# Shaping a minibinder for UPF0122 protein MCORR_v1c00630

The target is UPF0122 protein MCORR_v1c00630, from Entomoplasmataceae.

Target sequence: MMKNRVEKNIEISKLFDCYKNLLTDKQVEYFELYFAEDLSFQEIADEKSISKTAVHDAINKIINILKDLESKLKLSEKKEKINLLLNQYESDNSKINEILQKIKEIN

Starting binder: LSGLSREEKIRVLKRAIASLKRAVRRAKEDHERDLARIDREEAALGAGMSPAERAKIKQDRKDDEYFFGLDMQNFNEKIARNRELLREVEAES

Backbone model:
Amino acid sequence: MMKNRVEKNIEISKLFDCYKNLLTDKQVEYFELYFAEDLSFQEIADEKSISKTAVHDAINKIINILKDLESKLKLSEKKEKINLLLNQYESDNSKINEILQKIKEIN
Amino acid sequence: LSGLSREEKIRVLKRAIASLKRAVRRAKEDHERDLARIDREEAALGAGMSPAERAKIKQDRKDDEYFFGLDMQNFNEKIARNRELLREVEAES
């Protein structure tokens, strides 16, 4: 049942990148404070003038939303599969590489 | 790290590790201060502490240890990941 925490943190940041536009501004802020700015629960609690328990609950809700979205939409999984294919077909042909880079930018 | 040179990737990862080490230091300092605050509250209540007050002191220590543990696990796992990435970038394949 217990997963490697390092793998969990990498996975959730990828989900956030895919779905952050579906989160509220407040949820984006909580996620960024904890996962991007590396603030502790106490530091976030002080900043927001709420309890550590409330911070923990807010962050867990965001994680669950992101996981639910990925279970239904698979956008992060699809993005990774497309990137693997693009990297596999890198070429010396400049026109082909231009196309691959444009697809990578969209993806 | 996409689009960064090897040297830029190394610099970014080293800065990330240093920042995480500072977060670990801050978390340890906060934990020590919180325990000291709880100890002072316990001392101020003294031997006449009610059962409810005793239960609150016990719960406050438990909560502090729990959240401190979560922070330390998070920061240490990120440090380990960044160190592994740094080794991979430094090692030319």
């Amino acid at each position: 049942m217990m997963k490697n925490r390092v793998e969990k943190n990498i996975e959730i940041s990828k989900l956030f990148d895919c779905y952050k536009n579906l989160l509220t501004d407040k949820q984006v802020e909580y996620f960024e404070l904890y996962f991007a700015e590396d603030l502790s629960f106490q530091e976030i609690a002080d900043e927001k003038s709420i309890s550590k328990t409330a911070v923990h609950d807010a962050i867990n809700k965001i994680i669950n939303i992101l996981k639910d979205l990925e279970s239904k939409l698979k956008l992060s999984e699809k993005k990774e599969k497309i990137n693997l294919l693009l990297n596999q077909y890198e070429s010396d042909n400049s026109k082909i590489n231009e196309i691959l880079q444009k697809i990578k930018e969209i993806n | 790290l996409s689009g960064l040179s090897r040297e830029e990737k190394i610099r970014v990862l080293k800065r990330a590790i240093a920042s995480l080490k500072r977060a670990v230091r801050r978390a340890k300092e906060d934990h020590e201060r919180d325990l000291a605050r709880i100890d002072r509250e316990e001392a101020a209540l003294g031997a006449g502490m009610s059962p409810a007050e005793r239960a609150k002191i016990k719960q406050d220590r438990k909560d502090d240890e729990y959240f401190f543990g979560l922070d330390m696990q998070n920061f240490n796992e990120k440090i380990a990941r960044n160190r592994e990435l740094l080794r991979e970038v430094e090692a030319e394949s």

All structures and binding outcomes here are computed predictions, and none has been measured.

## Facing the target's Asp38 loop

The first mutant puts methionine in place of Asp71, on the binder's helix 2. The aspartate rests against the target's Ser40 and hydrogen bonds to the backbone of its Phe41. Predicted binding is greatly reduced, and no reliable bound arrangement emerges. A carboxylate is a good partner for an exposed backbone NH, and methionine probably cannot supply that anchor.

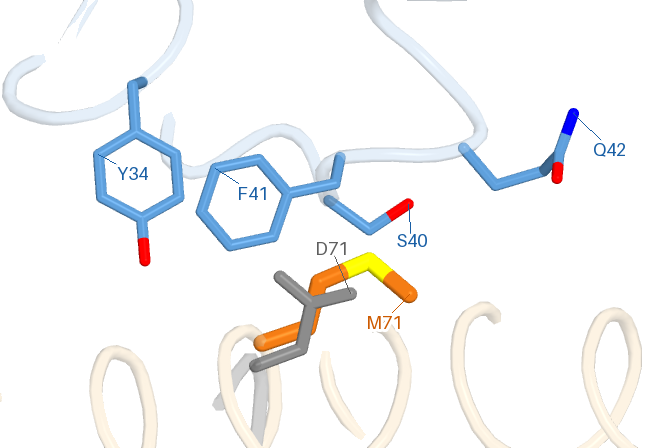
Methionine (orange) in place of Asp71 (gray), overlaid on the earlier pose, with target residues Tyr34, Ser40, Phe41 and Gln42 in blue. In every panel, a dashed line is a polar contact in that particular model; the description keeps to bonds found in a majority of the models.

One turn along, isoleucine goes in place of the binder's Phe75, whose ring lies against the target's Asp38 and Ser40. The mutant ranks far worse than the start, with no dependable placement on the target. A short, branched side chain likely covers this loop less well than a flat ring.

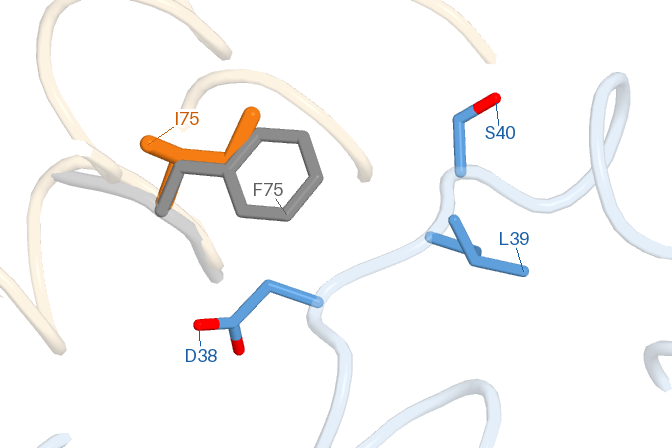
Isoleucine in place of Phe75, overlaid on the earlier pose beside target Asp38, Leu39 and Ser40.

On the binder's helix 1, the next change is phenylalanine in place of Leu20, which also touches the target's Asp38. Computed binding drops sharply, and the structure of the complex becomes uncertain. The larger ring may crowd the space between the binder's helices and the loop.

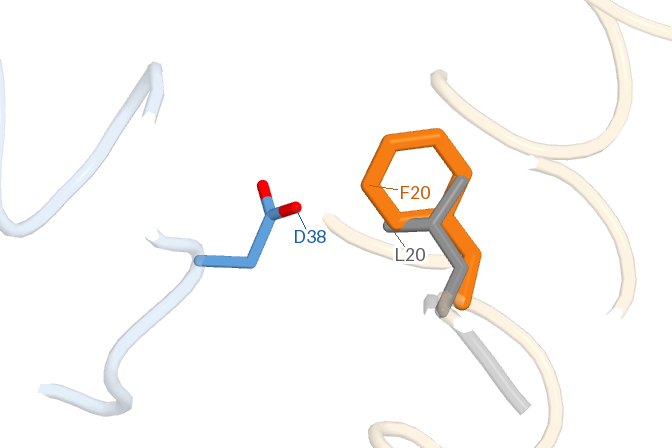
Phenylalanine in place of Leu20, with target Asp38.

Further along helix 1 comes tyrosine in place of Arg26, the salt bridge partner of the target's Glu43. This mutant ranks worse and cannot be positioned with confidence. Losing the charge pair is the likely cost, since tyrosine is neutral.

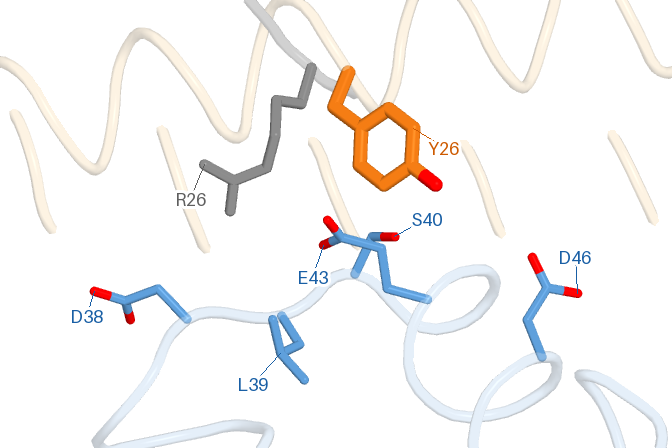
Tyrosine in place of Arg26, near target Asp38, Glu43 and Asp46.

## The middle of the binder's helix 2

With the start still the running best, tyrosine goes in place of the binder's Leu70, which leans on the target's Phe41. Predicted binding is essentially unchanged, so leucine stays. The tyrosine touches the target's Tyr34, Phe41 and His56 and hydrogen bonds to its Asn60, while the binder's Asp71 gains a hydrogen bond to Tyr34. Why these additions bring no benefit is unclear from the contacts.

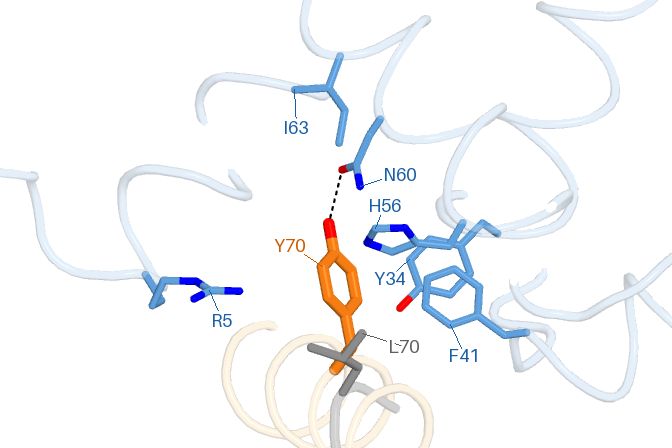
Tyrosine in place of Leu70, among target Tyr34, Phe41, His56 and Asn60.

The binder's Asn74 hydrogen bonds to the target's Asn9 and sits against its Tyr34. With leucine in place of Asn74, computed binding goes down, and no trustworthy complex results. Leucine is similar in size but has no amide, which suggests that polarity matters here.

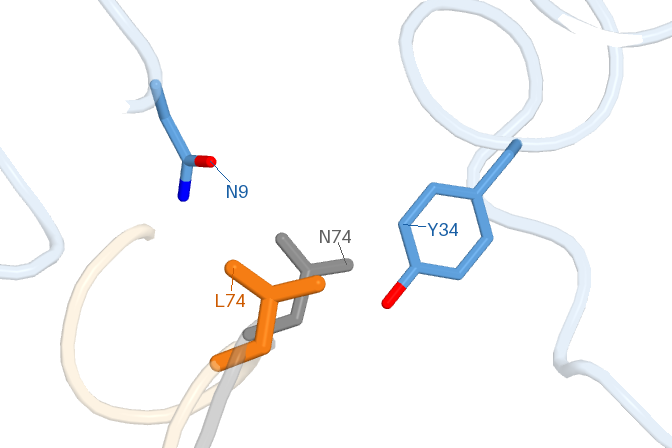
Leucine in place of Asn74, overlaid on the earlier pose beside target Asn9 and Tyr34.

Next is asparagine in place of Phe75, the binder's ring over the target's Asp38 and Ser40. The mutant ranks far worse, leaving the binding geometry unresolved. A polar side chain might seem suited to these polar neighbors, but it apparently cannot replace the ring's broad surface.

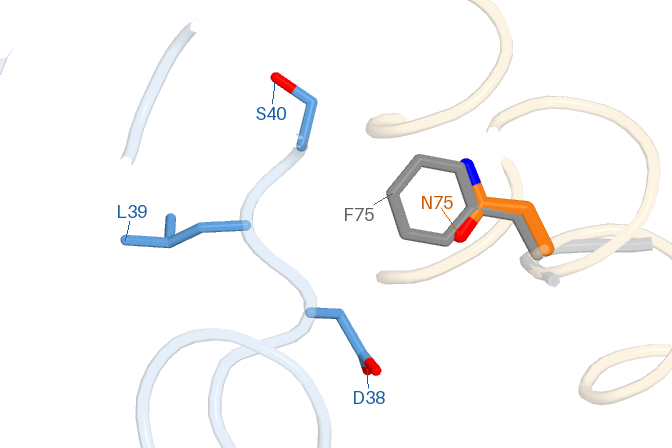
Asparagine in place of Phe75, overlaid on the earlier pose beside target Asp38, Leu39 and Ser40.

## Along helix 2, from the target's Val6 to its His56

Late in helix 2, the binder's Arg81 lies against Val6 and Ile10 of the target's first helix. Isoleucine in place of Arg81 leaves predicted binding about level, and the change is not kept. Isoleucine touches the target's Val6 and Asn9, and the binder's Glu77 picks up a hydrogen bond to that Asn9. Simply making this position hydrophobic seems to offer little.

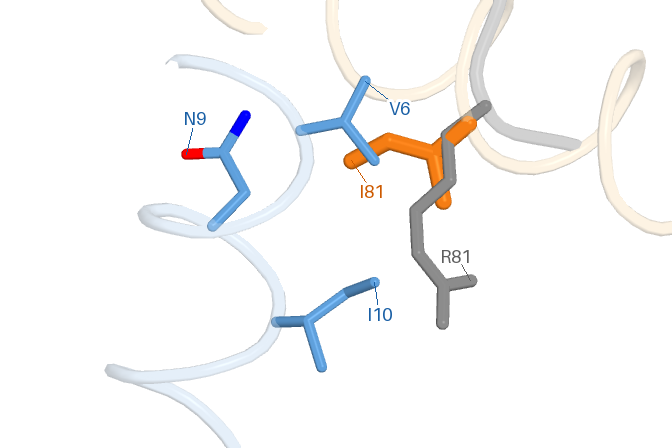
Isoleucine in place of Arg81, with target Val6, Asn9 and Ile10.

Another mutant has tyrosine in place of Arg81, opposite the same two target residues. Predicted binding is greatly improved, and this becomes the running best. Tyrosine touches Val6 and Ile10 just as arginine does, so the partners alone do not explain the gain. A broad, rigid ring plausibly covers this nonpolar patch better than flexible arginine or compact isoleucine.

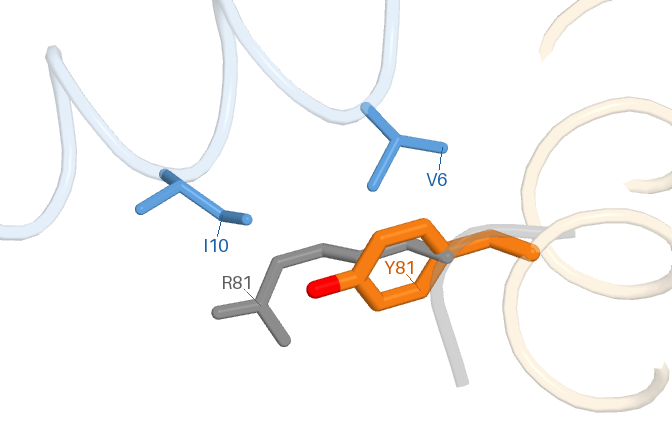
Tyrosine in place of Arg81, with target Val6 and Ile10.

With Tyr81 carried forward, aspartate goes in place of the binder's Phe75, against the target's Asp38 and Ser40. Computed binding falls steeply, and the binder finds no convincing position. As with isoleucine and asparagine, the missing ring is the likely problem, perhaps compounded by repulsion from Asp38.

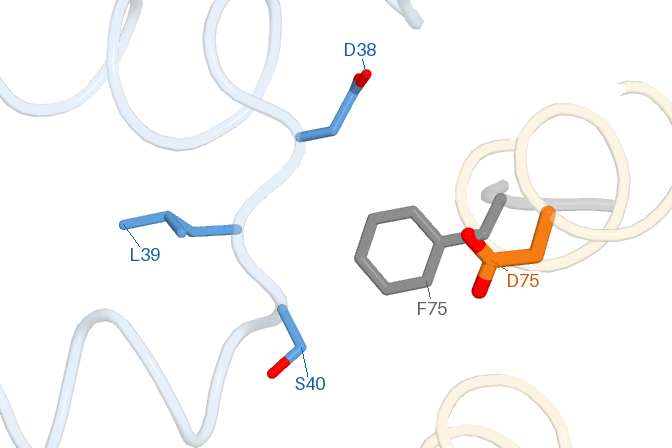
Aspartate in place of Phe75, with target Asp38, Leu39 and Ser40.

In the running best, the binder's Glu77 forms a salt bridge with the target's Arg5. Phenylalanine in place of Glu77 ranks far worse. The ring reaches the target's Val6, Asn9 and Ile10, but the salt bridge is gone and the binder's Tyr81 loses touch with Val6. The two rings may be competing for one patch.

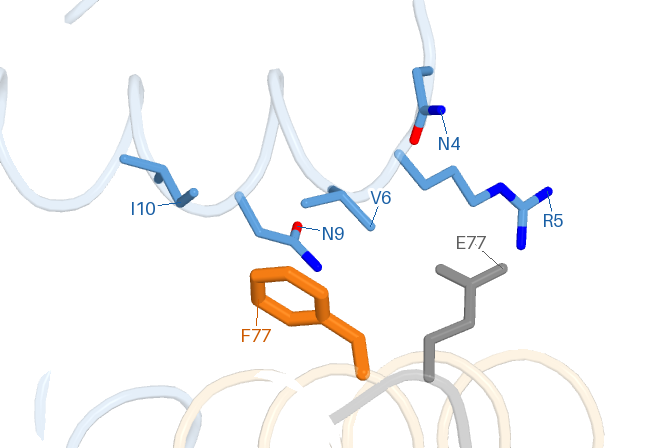
Phenylalanine in place of Glu77, near target Arg5, Val6, Asn9 and Ile10.

Earlier in helix 2, the binder's Phe67 nestles among the target's Phe41, Lys52, Thr53 and His56. With aspartate in place of Phe67, predicted binding is much reduced, and the complex is too uncertain to interpret. Despite the nearby lysine, a small charged group probably cannot make up for the ring's packing.

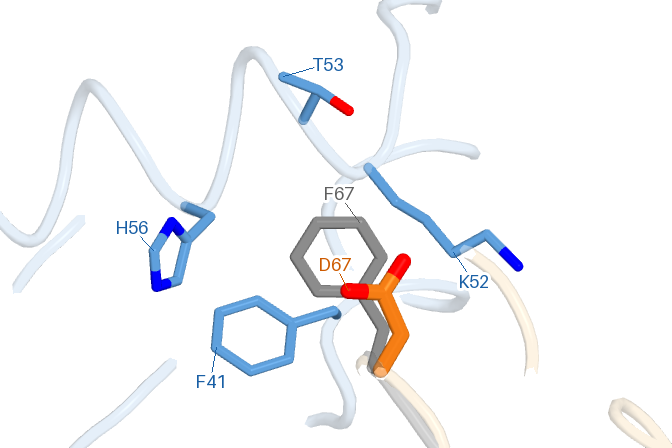
Aspartate in place of Phe67, overlaid on the earlier pose among target Phe41, Lys52, Thr53 and His56.

The following mutant carries tyrosine in place of Glu77, the binder's partner for the target's Arg5. It ranks far below the running best. Tyrosine settles against the target's Asn9 and Ile10. Elsewhere, the binder's Tyr66 and Asn74 gain contact with the target's His56 and Tyr34 respectively, while the binder's Phe75 loses the target's Ser40. Both aromatic replacements at position 77 give up the salt bridge, making that the likeliest shared cause.

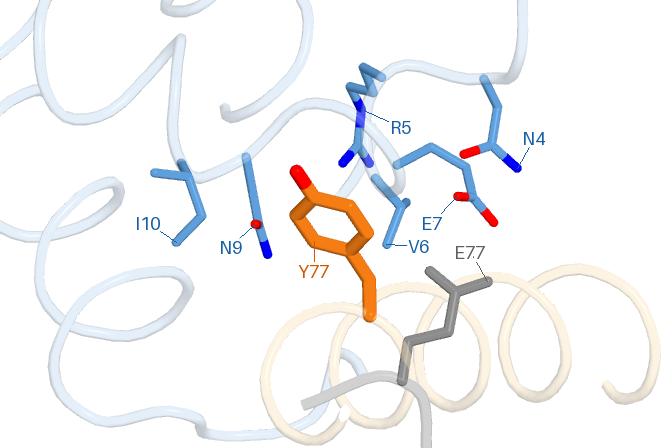
Tyrosine in place of Glu77, near target Arg5, Val6, Asn9 and Ile10.

Leucine in place of Tyr66 alters a binder residue that only grazes the target's His56. Computed binding goes down a long way. Leucine makes no consistent contact with the target, the binder's Asn74 gains contact with the target's Tyr34, and the binder's Phe75 slips off the target's Ser40. The interface may shift subtly, but the contacts do not account for so large a loss.

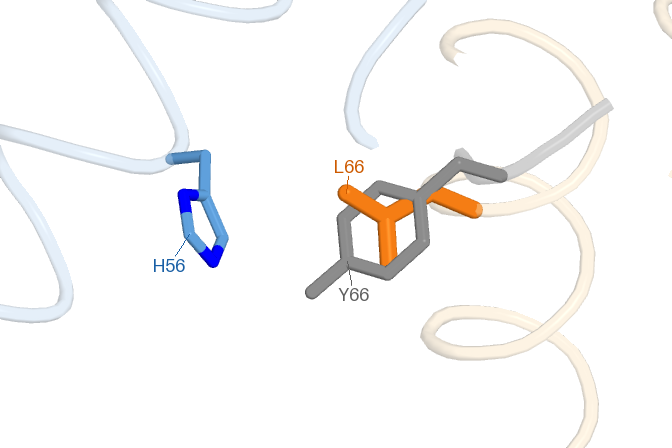
Leucine in place of Tyr66, with target His56.

Aspartate in place of Glu77 shortens the binder side chain that pairs with the target's Arg5. Predicted binding is improved, and Asp77 joins Tyr81 in the running best. The aspartate holds the salt bridge and also touches the target's Met2. Unlike the aromatic replacements it preserves the charge, and its shorter chain may present that charge with less flexibility.

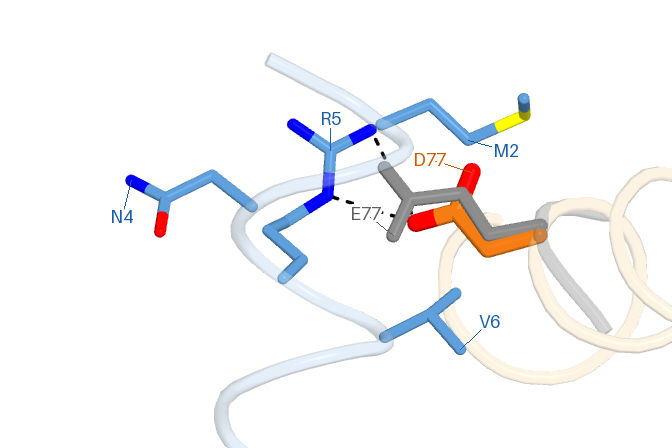
Aspartate in place of Glu77, with target Met2, Asn4, Arg5 and Val6.

A turn away, the binder's Gln73 also rests on the target's Arg5. Arginine in place of Gln73 ranks about the same, so glutamine is retained. The new side chain still lies against Arg5, now bringing two positive charges close together. Flexibility and surrounding water may soften the repulsion.

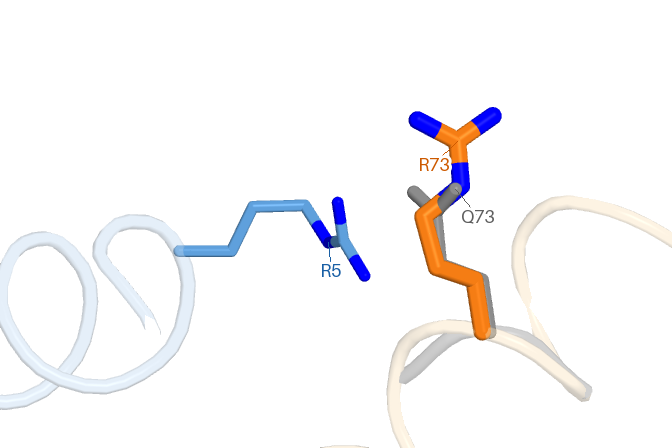
Arginine in place of Gln73, with target Arg5.

Glutamate in place of Phe67 returns to the binder position surrounded by the target's Phe41, Lys52, Thr53 and His56. Computed binding drops heavily, with no well-defined bound structure. Glutamate reaches further than aspartate yet also does poorly, suggesting that this site prefers a bulky nonpolar group to an acid of either length.

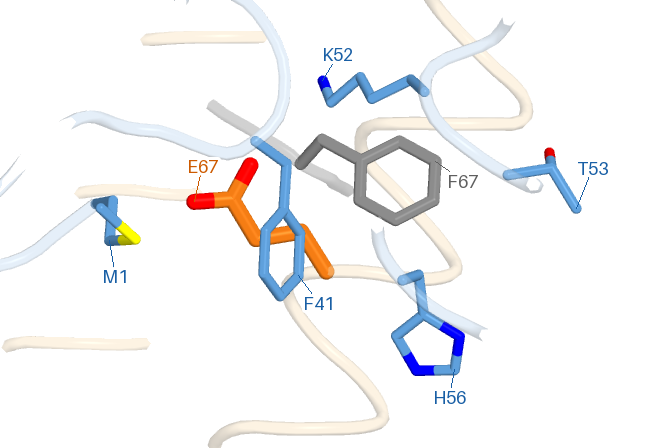
Glutamate in place of Phe67, near target Phe41, Lys52, Thr53 and His56.

## Around the target's Gln42

On helix 1, the binder's Asp30 touches the target's Gln42 and sits close to its similarly charged Glu43. Glycine in place of Asp30 ranks better and is carried into the running best. Glycine hardly reaches Gln42, but the binder's Asp34 now touches it, and the binder's Arg26 gains a hydrogen bond to the backbone of the target's Asp38. Meanwhile, the binder's Leu20 loses contact with Asp38, and its Asp64 loses a salt bridge to the target's Lys52. Relief of charge repulsion is a plausible reason for the gain, though the rearranged contacts may also contribute.

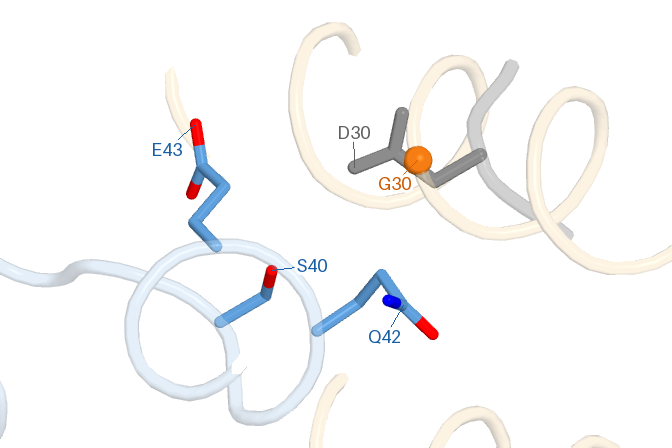
Glycine in place of Asp30, with target Ser40, Gln42 and Glu43.

On helix 2, isoleucine goes in place of the binder's Asp71, which now lies against the target's Ser40 and Phe41 and still hydrogen bonds to the Phe41 backbone. Predicted binding is sharply reduced, and the binder's placement is in doubt. Like methionine, isoleucine lacks the carboxylate, again pointing to the backbone hydrogen bond as an anchor.

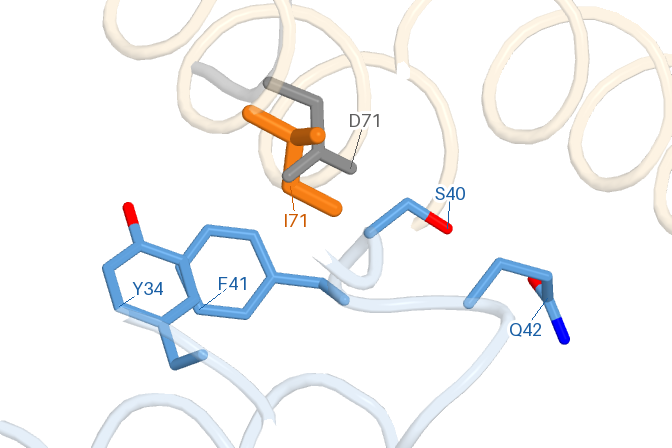
Isoleucine in place of Asp71, overlaid on the earlier pose beside target Tyr34, Ser40, Phe41 and Gln42.

## The whole interface

The best design overall has tyrosine in place of Arg81, aspartate in place of Glu77 and glycine in place of Asp30. It ranks far better than the start, and its interface is predicted with confidence.

Final binder: LSGLSREEKIRVLKRAIASLKRAVRRAKEGHERDLARIDREEAALGAGMSPAERAKIKQDRKDDEYFFGLDMQNFNDKIAYNRELLREVEAES

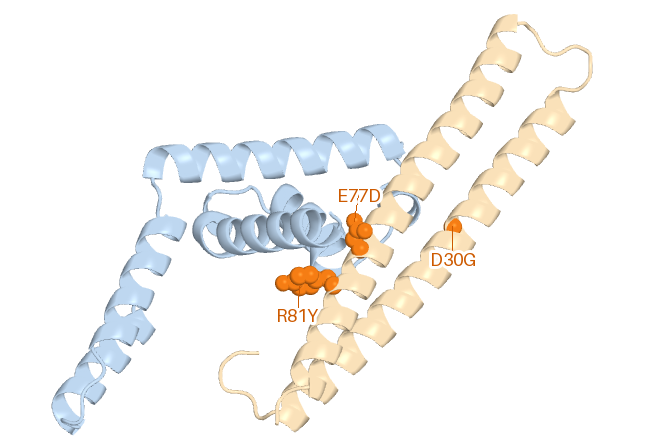
The final complex, with the target in pale blue, the binder in pale orange and the side chains that differ from the start as orange spheres.

The predictions favor a binder whose helix 2 carries most of the interface with aromatic rings and well-placed acids. The binder's Phe67 fits among the target's Phe41, Lys52, Thr53 and His56, its Phe75 covers the target's Asp38 loop, and its Tyr81 lies on the target's Lys3, Val6 and Ile10. Between these rings, Asp71 hydrogen bonds to the target's Phe41 backbone and Asp77 pairs with the target's Arg5.

On helix 1, they favor a positive Arg26 facing the target's Glu43, and glycine over aspartate at position 30. The binder's Leu20, Tyr66 and Asn74 are worth keeping even though they are not among the final design's main contacts, while positions 70 and 73 each tolerate the one alternative tried.

The changes to avoid, on these predictions, are removing the rings at binder positions 66, 67 or 75, enlarging Leu20 to phenylalanine, and trading the hydrogen bonds or salt bridges at 26, 71, 74 or 77 for hydrophobic or aromatic side chains.